The target is the excreted virulence factor EspC (type VII ESX diderm) from Actinomycetes, or possibly one domain of it.

Target sequence: MDPALDALRDRLAEIVASPPDNTDELVDTLSGLAKLSNQWSEAIQALRAPTRRLVGPAAAASVSVAARRAEESFIELEITLGDALAAQPRAIRQS

Starting antibody Fv, numbered sequentially along each chain: VH: QVQLVQSGAEVKKPGASVKVSCKASGYTFTDGTINWVRQAPRQGLEWMGMITSYSGMTRYAQKFKDRVTMTRDTSTSTVYMELSSLRSEDTAVYYCARLDYLRGGIPRIDYWGQGTLVTVSS VL: DIVMTQTPLSLSVTPGQPASISCRSSESLLNSNGNPGLYWYLHKPGQPPQLLIYLASKRFSGVPDRFSGSGSGTDFTLKISRVEAEDVGVYYCMQNLFFRLTFGGGTKVEIK

The two are predicted to dock like this:
């Protein structure tokens, strides 16, 4: 359907099938998941107003709960990314 | 010892652009976000957007999303905010502010830059 | 967007007397852990804003204990038990539930 959604789905399947096994790969994976989680949170937030208008306030409250949880997931992925960056070995050079 | 040091005041004509810098020191720059907040004369504080310091992801307030661009340079620990198509209503003091991630899900903005006056006049 | 409504717009306080500032949000500010994403700032002329209270009730480092915050859900209060000359400025509540910050309109505190 949407090529961007298909590509995203394939990337997530790759993570599940072959999880990172060093800090450099983990940083790359967390960076990607944080970007995805940011977009996911913003997409759900964008649904709040149309859901209130088209369905009603109770449904919009459920979308608001979903948006809050998505935002919290994004924040925790960013924190984990920061921890992973701090854990990278400085002796390994790509300079 | 956290410091956010902003570029100096600017005077611009309507229709121009301005780019304000914010250099961070005294903490690990890649942890958290930098937010931009402005205050026009006799007005309150108004959030413009934020950028994640490591990944460079941005969120813009709806009011500014077509005119604002935020970027960062991790090698110099500097964030930039560019506002285009300036109008007289954009005359304000512009602040950068650090958002520190707090474990447990609600981060806090704890340190602010000194502010940059941008004056838009014909 | 979450609207933050602050009252009063201004306060004129005799030195040493208490002050109370109210802030109301258009939506609940509680996250999934029950922590309110509500913050209080003081903006003095010629200085950047400074953080006073985070998570509705927690005092930031170096903030005097005459400042206290309370509230839950949608209704929040900042109290200054005894206003001092250095407390003059504009007080703002702010929400940060979705990384899309919104501020209250501000409360100007003056010494009469």
């Amino acid at each position: 359907m949407d090529p961007a959604l298909d590509a995203l789905r394939d990337r997530l399947a790759e993570i599940v099938a072959s999880p990172p096994d060093n800090t450099d790969e983990l940083v790359d994976t967390l960076s990607g998941l944080a970007k995805l989680s940011n977009q996911w949170s913003e997409a759900i937030q964008a649904l709040r107003a149309p859901t209130r208008r088209l369905v009603g306030p109770a449904a919009a409250a459920s979308v608001s709960v979903a948006a809050r949880r998505a935002e919290e997931s994004f924040i925790e992925l960013e924190i984990t990314l920061g921890d992973a960056l701090a854990a990278q070995p400085r002796a390994i050079r790509q300079s | 010892q956290v410091q956010l040091v902003q570029s100096g005041a600017e005077v611009k004509k309507p229709g121009a652009s301005v780019k304000v810098s914010c250099k961070a020191s005294g903490y690990t720059f890649t942890d958290g976000t930098i937010n931009w907040v402005r205050q026009a004369p006799r007005q309150g504080l108004e959030w413009m957007g934020m950028i994640t310091s490591y990944s460079g992801m941005t969120r813009y307030a709806q009011k500014f999303k077509d005119r604002v661009t935020m970027t960062r340079d991790t090698s110099t620990s500097t964030v930039y905010m560019e506002l285009s198509s300036l109008r007289s209503e954009d005359t304000a003091v512009y602040y950068c502010a650090r958002l520190d991630y707090l474990r447990g899900g609600i981060p806090r903005i704890d340190y602010w830059g000194q502010g940059t006056l941008v004056t838009v006049s014909s | 967007d979450i609207v933050m409504t602050q009252t009063p717009l201004s306060l004129s306080v005799t030195p040493g007397q208490p002050a109370s500032i109210s802030c109301r949000s258009s939506e609940s500010l509680l996250n999934s852990n029950g922590n309110p994403g509500l913050y209080w700032y003081l903006h003095k002329p010629g200085q950047p804003p400074q953080l006073l209270i985070y998570l509705a009730s927690k005092r930031f480092s170096g903030v005097p204990d005459r400042f206290s915050g309370s509230g839950s859900g949608t209704d929040f209060t900042l109290k200054i038990s005894r206003v001092e000359a250095e407390d003059v400025g504009v007080y703002y509540c702010m929400q940060n539930l979705f990384f899309r910050l919104t501020f209250g309109g501000g409360t100007k505190v003056e010494i009469k």

Every structure and outcome here comes from computational prediction, and none is measured in an experiment.

## Trial 1

Heavy-chain Arg59 forms salt bridges with target Glu42 and Glu71, while light-chain Leu97 and Phe98 lie against target Arg68. What comes of mutating heavy-chain arginine 59 to tyrosine, light-chain leucine 97 to aspartate and light-chain phenylalanine 98 to glutamate?

Result: Predicted affinity falls sharply, and the starting design remains the running best. The complex cannot be modelled reliably. Removing a positive charge and adding two negative ones probably suits this glutamate-rich surface poorly.

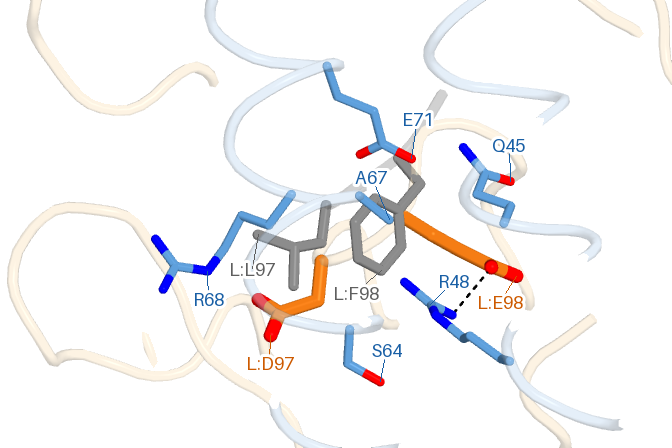
Light-chain phenylalanine 98 to glutamate and leucine 97 to aspartate near target Arg68 and Glu71, with old side chains gray, new ones orange and target residues blue. In every panel, a dashed line is a polar contact in that particular model; the description keeps to bonds found in a majority of the models.

## Trial 2

The backbone of heavy-chain Gly105 hydrogen-bonds to target Glu76, and light-chain Ser32 bonds to target Glu72. How does the design respond to heavy-chain glycine 105 to valine with light-chain serine 32 to aspartate?

Result: The pair is predicted to weaken binding. The new contacts are uncertain, but aspartate may repel target Glu72, and valine may restrict a loop that relies on glycine's flexibility.

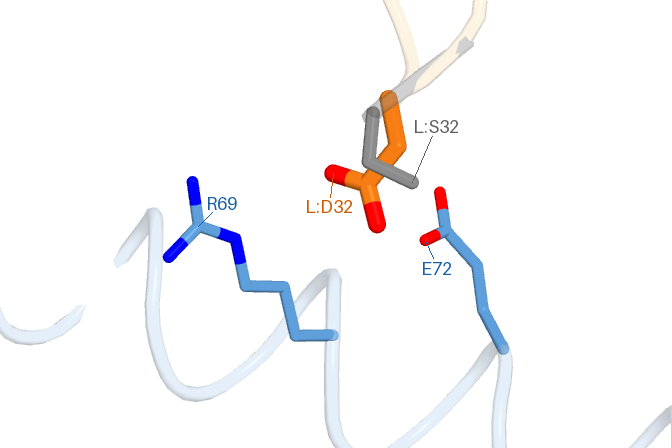
Light-chain serine 32 to aspartate, overlaid on the earlier pose beside target Arg69 and Glu72.

## Trial 3

Light-chain Glu27 and Arg100 pair with target Arg48 and Glu42 respectively, and light-chain Phe98 rests on target Gln45, Ala67, Arg68 and Glu71. What follows from mutating light-chain glutamate 27 to aspartate, phenylalanine 98 to histidine and arginine 100 to lysine?

Result: Predicted affinity falls steeply, with no dependable placement on the target. Both charges survive, so shorter reach or the smaller, more polar ring may be responsible.

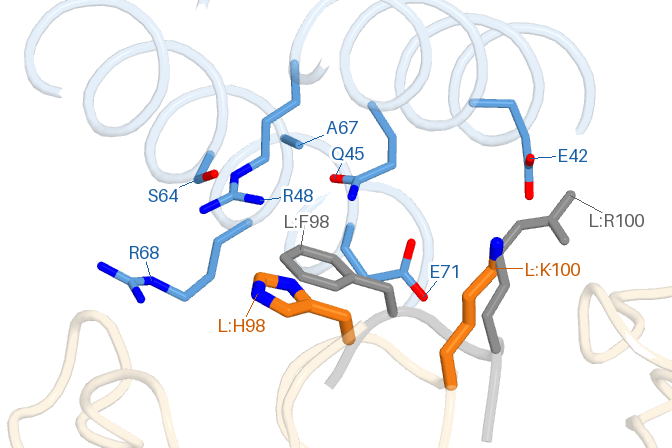
Light-chain phenylalanine 98 to histidine and arginine 100 to lysine near target Glu42, Gln45 and Arg68.

## Trial 4

Heavy-chain Tyr54 contacts target Leu81 and Leu85, light-chain Ser28 grazes target Arg68, and light-chain Arg100 pairs with target Glu42. What happens with heavy-chain tyrosine 54 to phenylalanine, plus light-chain serine 28 to glutamate and arginine 100 to threonine?

Result: These mutations are predicted to weaken binding, and the pose is unresolved. Threonine cannot preserve the salt bridge to target Glu42, which is one plausible cost.

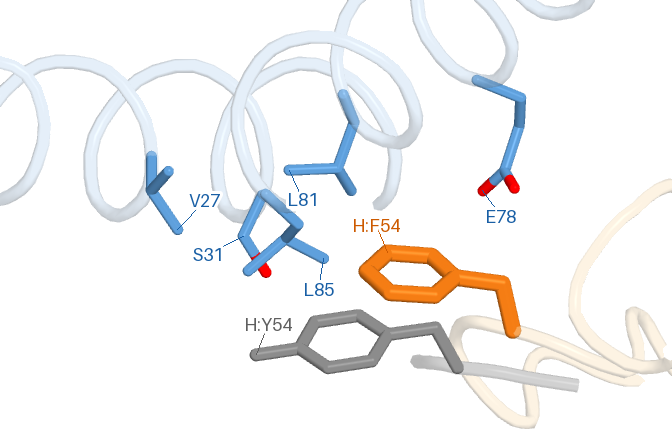
Heavy-chain tyrosine 54 to phenylalanine near target Leu81 and Leu85.

## Trial 5

Heavy-chain Ile106 has no stable target contact, light-chain Leu97 meets target Arg68, and light-chain Phe99 lies against target Glu71, Phe74 and Ile75. What comes of heavy-chain isoleucine 106 to leucine, with light-chain leucine 97 to tyrosine and phenylalanine 99 to arginine?

Result: Predicted affinity rises, and all three mutations enter the running best. Light-chain Arg99 forms a salt bridge with target Glu71, hydrogen-bonds to Asn38 and still touches Phe74. Light-chain Tyr97 adds a backbone hydrogen bond to target Arg68, while heavy-chain Leu106 stays unengaged. Giving the glutamate another positive partner likely helps, though no mutation is tested alone.

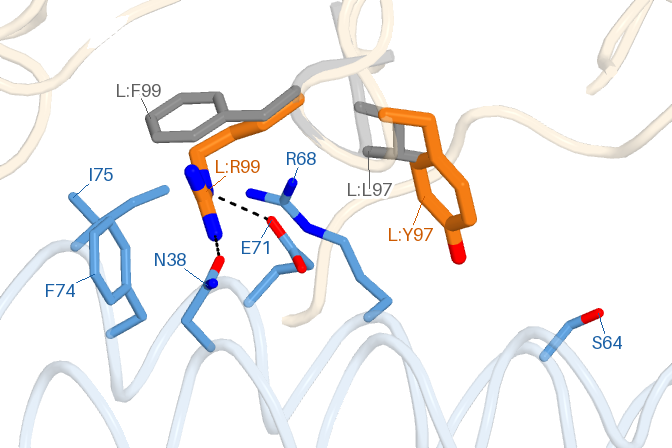
Light-chain phenylalanine 99 to arginine and leucine 97 to tyrosine near target Asn38, Arg68 and Glu71.

## Trial 6

Light-chain Glu27 pairs with target Arg48, and light-chain Tyr97 holds target Arg68. What is the effect of light-chain glutamate 27 to aspartate and tyrosine 97 to glutamine?

Result: Predicted affinity falls. Light-chain Asp27 keeps the salt bridge, but Gln97 only brushes target Arg68, suggesting that the lost packing and backbone bond matter.

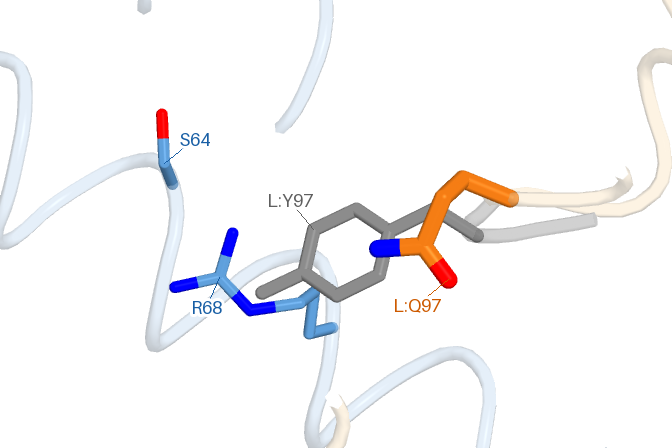
Light-chain tyrosine 97 to glutamine near target Ser64 and Arg68.

## Trial 7

Heavy-chain Tyr54 covers target Val27, Leu81 and Leu85, while light-chain Phe98 sits against target Gln45, Arg48, Ala67 and Arg68. How do heavy-chain tyrosine 54 to glutamine and light-chain phenylalanine 98 to serine fare?

Result: They are predicted to weaken binding greatly. Heavy-chain Gln54 still reaches both leucines, but light-chain Ser98 only skims target Arg68 and Glu71. Serine probably leaves much of the ring's space unfilled.

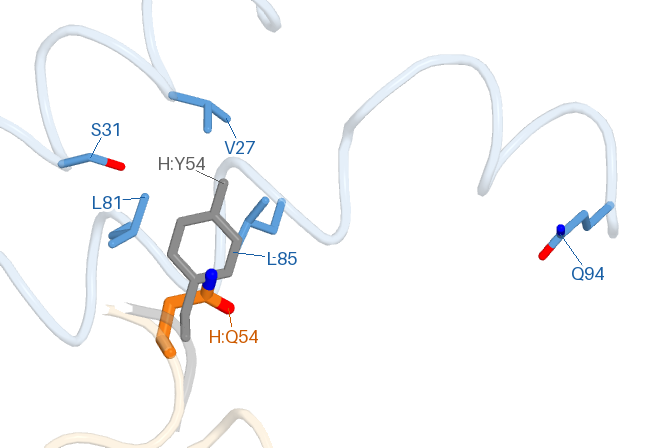
Heavy-chain tyrosine 54 to glutamine near target Val27, Leu81 and Leu85.

## Trial 8

Heavy-chain Ser55 lightly touches target Ser31, Lys35, Glu78 and Leu81, and light-chain Phe98 contacts target Arg48 and Arg68. What follows from heavy-chain serine 55 to asparagine and light-chain phenylalanine 98 to lysine?

Result: Predicted affinity falls sharply, and no trustworthy pose emerges. Lysine would replace a flat ring with a positive charge beside two target arginines, a possible source of repulsion.

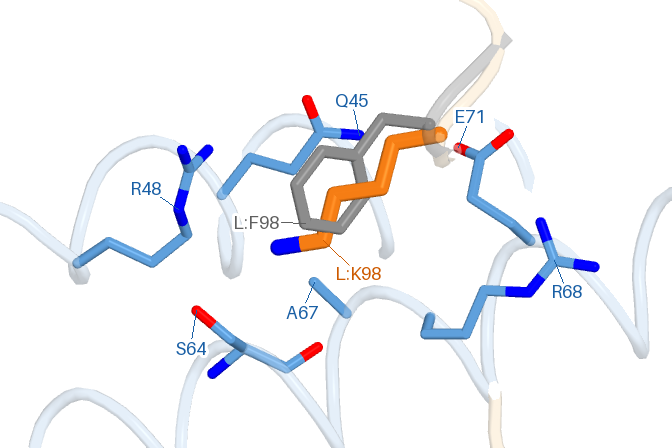
Light-chain phenylalanine 98 to lysine, overlaid on the earlier pose beside target Arg48 and Arg68.

## Trial 9

Heavy-chain Tyr54 and Ser55 sit by target Leu81, and light-chain Phe98 covers the patch around target Ala67. What happens with heavy-chain tyrosine 54 to lysine and serine 55 to threonine, plus light-chain phenylalanine 98 to serine?

Result: The combination is predicted to weaken binding. Heavy-chain Lys54 retains packing only with target Leu85, heavy-chain Thr55 grazes target Leu81, and light-chain Ser98 makes a backbone hydrogen bond to target Gln45. That bond apparently cannot offset the lost aromatic packing.

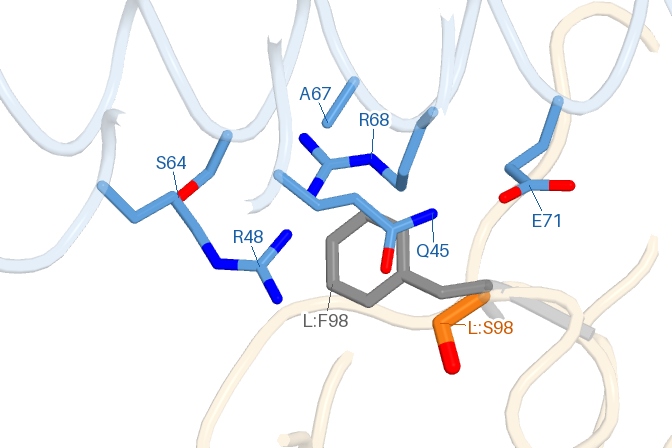
Light-chain phenylalanine 98 to serine near target Gln45, Ala67 and Arg68.

## Trial 10

Light-chain Phe98 lies over target Ala67 and its neighbours, and light-chain Arg100 pairs with target Glu42. What comes of light-chain phenylalanine 98 to glutamate and arginine 100 to leucine?

Result: There is a large fall in predicted affinity. The pose is too uncertain to read, but losing both a ring and a salt bridge is a likely cause.

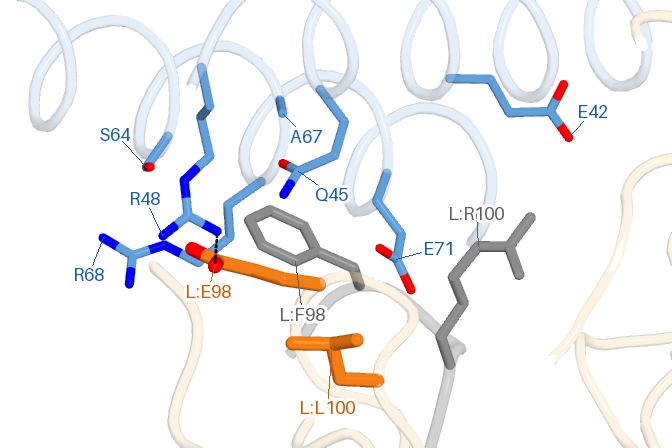
Light-chain phenylalanine 98 to glutamate and arginine 100 to leucine near target Glu42, Ala67 and Arg68.

## Trial 11

Heavy-chain Met57 rests against target Lys35, Asn38 and Phe74, and heavy-chain Leu102 just reaches target Ile79. How does the design respond to heavy-chain methionine 57 to valine and leucine 102 to serine?

Result: The pair is predicted to strengthen binding and joins the running best. Val57 keeps the same target partners, and Ser102 makes no lasting contact. Heavy-chain Thr52 now meets target Phe74, while heavy-chain Tyr54 gains packing and a backbone hydrogen bond with target Glu78. The compact valine may let its loop settle closer, although either mutation could contribute.

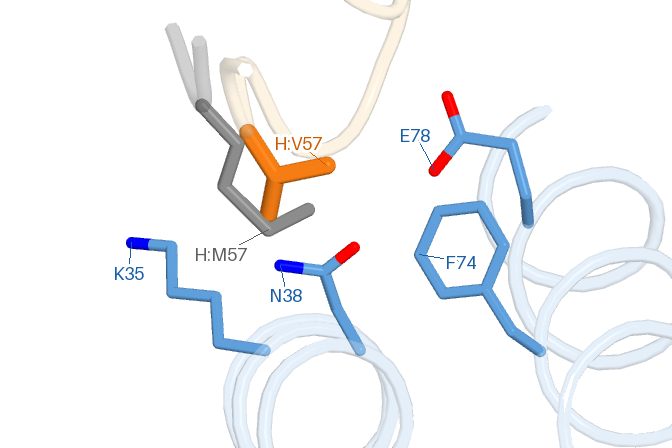
Heavy-chain methionine 57 to valine near target Lys35, Asn38 and Phe74.

## Trial 12

Heavy-chain Tyr101 lies across target Ile75, Glu78 and Ile79, whereas light-chain Leu101 has no consistent target contact. What is the effect of heavy-chain tyrosine 101 to phenylalanine and light-chain leucine 101 to tryptophan?

Result: Predicted affinity falls. Neither new residue holds the target, and light-chain Ser32 and Tyr97 lose their backbone bonds to target Glu72 and Arg68. The missing hydroxyl or the bulky tryptophan may unsettle neighbouring loops.

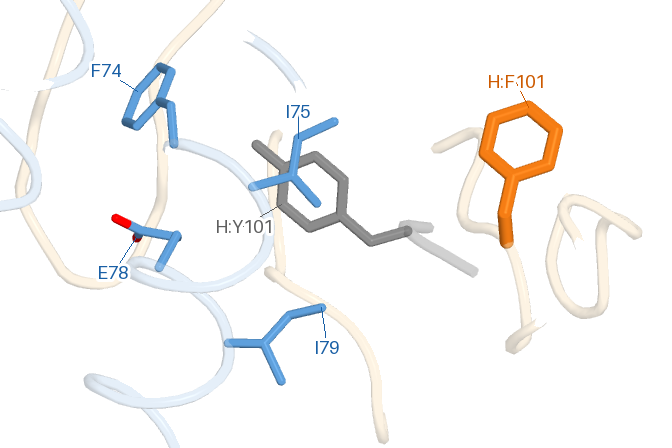
Heavy-chain tyrosine 101 to phenylalanine near target Ile75, Glu78 and Ile79.

## Trial 13

In the running best, the backbone of heavy-chain Gly105 bonds to target Arg68, which light-chain Asn31 also touches. What follows from heavy-chain glycine 105 to serine and light-chain asparagine 31 to aspartate?

Result: Predicted affinity is essentially unchanged, and neither mutation is kept. Light-chain Asp31 forms a salt bridge with target Arg68 but sits near the negative Glu72. Heavy-chain Ser105 disengages, and heavy-chain Tyr54 loses its hold on target Glu78. Gains and losses may cancel.

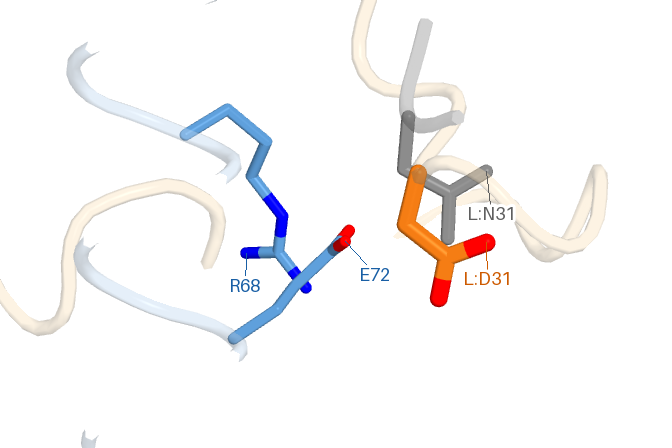
Light-chain asparagine 31 to aspartate near target Arg68 and Glu72.

## Trial 14

Heavy-chain Thr52 touches target Phe74, and heavy-chain Gly105 bonds to target Arg68. How do heavy-chain threonine 52 to lysine and glycine 105 to tyrosine fare?

Result: They are predicted to weaken binding substantially. Lys52 pairs with target Glu78, and Tyr105 engages target Glu72, Ile75 and Glu76. However, the pose shifts, and heavy-chain Tyr54 loses target Glu78 and Gly82. The larger side chains seem to make their contacts at the expense of the overall fit.

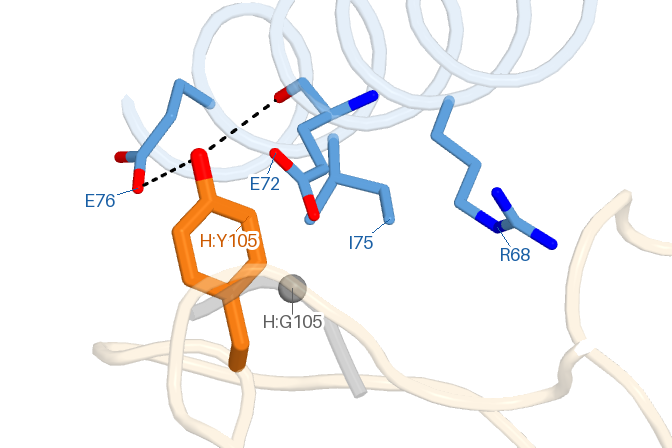
Heavy-chain glycine 105 to tyrosine near target Glu72, Ile75 and Glu76.

## Trial 15

Heavy-chain Val57 fits against target Lys35, Asn38 and Phe74, and light-chain Asn31 meets target Arg68. What happens with heavy-chain valine 57 to tyrosine and light-chain asparagine 31 to alanine?

Result: Predicted affinity falls steeply. Heavy-chain Tyr57 keeps only target Lys35, and light-chain Ala31 makes faint contact. Heavy-chain Thr52 and Tyr54 lose the contacts gained in trial 11, suggesting that the ring is too bulky for this loop to sit closely.

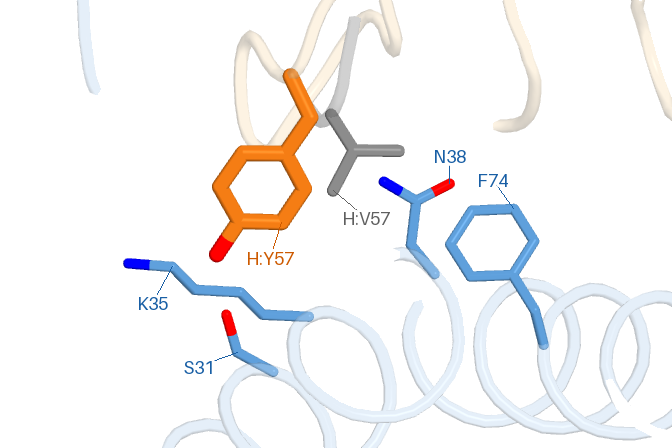
Heavy-chain valine 57 to tyrosine near target Lys35, Asn38 and Phe74.

## Trial 16

Heavy-chain Tyr54 spans target Glu78, Leu81, Gly82 and Leu85, and heavy-chain Tyr101 covers target Ile75, Glu78 and Ile79. What comes of heavy-chain tyrosine 54 to lysine and tyrosine 101 to phenylalanine?

Result: The mutations are predicted to weaken binding. Lys54 bonds to the backbone of target Glu78 but no longer packs against that residue, and Phe101 loses target Ile79. Heavy-chain Ser55 also loses its backbone bond to target Glu78, so a looser fit along this helix is the likely cost.

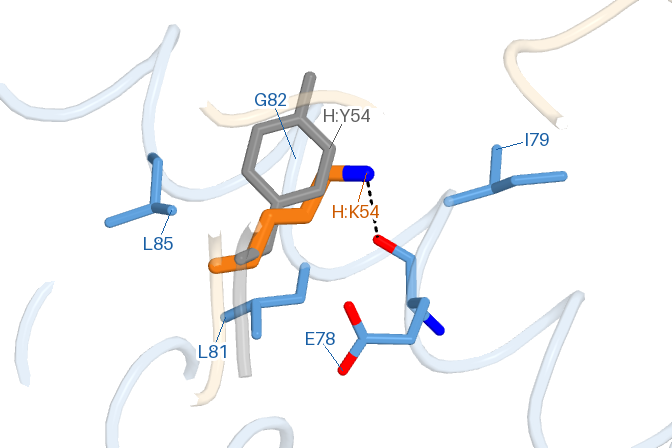
Heavy-chain tyrosine 54 to lysine near target Glu78, Leu81 and Leu85.

## Trial 17

Light-chain Asn31 lies against target Arg68, while light-chain Gly37 has no regular target contact. What is the effect of light-chain asparagine 31 to aspartate and glycine 37 to leucine?

Result: Predicted affinity rises, and both mutations pass into the running best. Asp31 sits close to the like-charged target Glu72, and Leu37 only grazes target Arg68, so the contacts do not explain the gain. Asp31 also appears in trial 13, but with a different companion mutation, which leaves the credit unassigned.

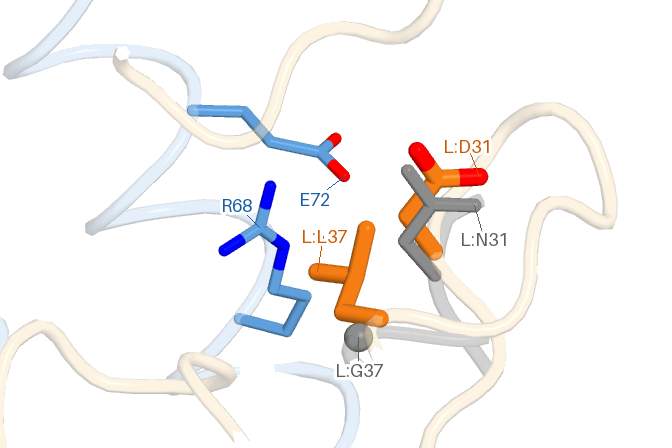
Light-chain asparagine 31 to aspartate and glycine 37 to leucine near target Arg68 and Glu72.

## Trial 18

Heavy-chain Tyr54 covers target Leu81 and Leu85, light-chain Phe98 reaches target Arg68, and light-chain Arg99 engages target Asn38, Glu71 and Phe74. What follows from heavy-chain tyrosine 54 to arginine, with light-chain phenylalanine 98 to tyrosine and arginine 99 to tyrosine?

Result: Predicted affinity falls sharply. Heavy-chain Arg54 loses both leucines, and light-chain Tyr98 loses target Arg68. Light-chain Tyr99 touches target Glu71 and Ile75 without arginine's salt bridge or hydrogen bond. These losses probably outweigh a salt bridge gained between heavy-chain Arg103 and target Asp83.

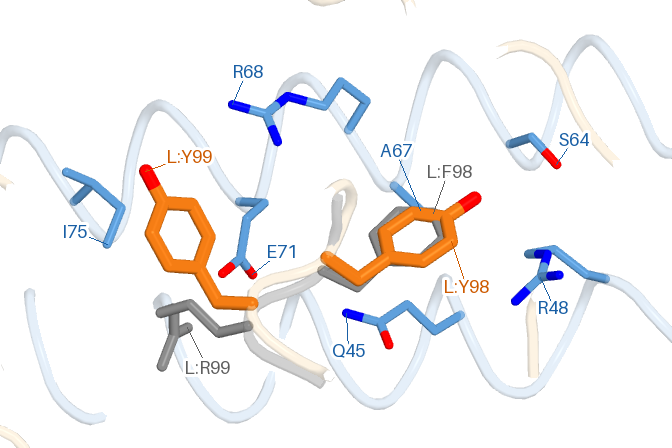
Light-chain phenylalanine 98 to tyrosine and arginine 99 to tyrosine near target Arg68, Glu71 and Ile75.

## The final design

The overall best comes from trial 17 and carries the mutations of trials 5, 11 and 17. Its predicted affinity is far above that of the starting design, and its interface is modelled with confidence.

Final sequence: VH: QVQLVQSGAEVKKPGASVKVSCKASGYTFTDGTINWVRQAPRQGLEWMGMITSYSGVTRYAQKFKDRVTMTRDTSTSTVYMELSSLRSEDTAVYYCARLDYSRGGLPRIDYWGQGTLVTVSS VL: DIVMTQTPLSLSVTPGQPASISCRSSESLLDSNGNPLLYWYLHKPGQPPQLLIYLASKRFSGVPDRFSGSGSGTDFTLKISRVEAEDVGVYYCMQNYFRRLTFGGGTKVEIK

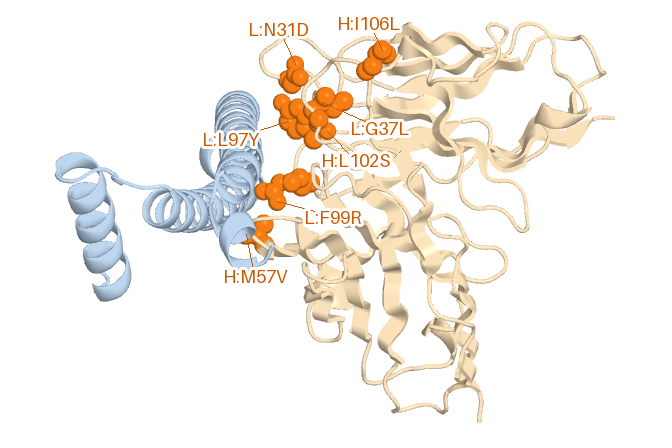
The final complex, with the target pale blue, the binder pale orange and side chains that differ from the start as orange spheres.

## What does this target want from a binder?

The predictions favor aromatic packing and matched charges along EspC's helices, though every trial combines mutations, so single-position preferences are inferences. Light-chain Phe98 covers target Gln45, Arg48, Ala67 and Arg68, and every variant replacing it has lower predicted affinity. Tyrosines are favored at light-chain 97 against target Arg68, heavy-chain 54 against target Leu81 and Leu85, and heavy-chain 101 against target Ile75 and Ile79.

Arginines at heavy-chain 59 and light-chain 99 and 100 complement target Glu42 and Glu71. An acidic residue at light-chain 27 pairs with target Arg48, and neutral light-chain Ser32 hydrogen-bonds to target Glu72. Light-chain Asp31 and Leu37 are favored together, for unclear reasons.

The predictions also favor compact side chains at heavy-chain 52, 57 and 105. They argue against adding bulk there, replacing the favored aromatic residues or removing those arginines, even when the replacement makes new contacts of its own.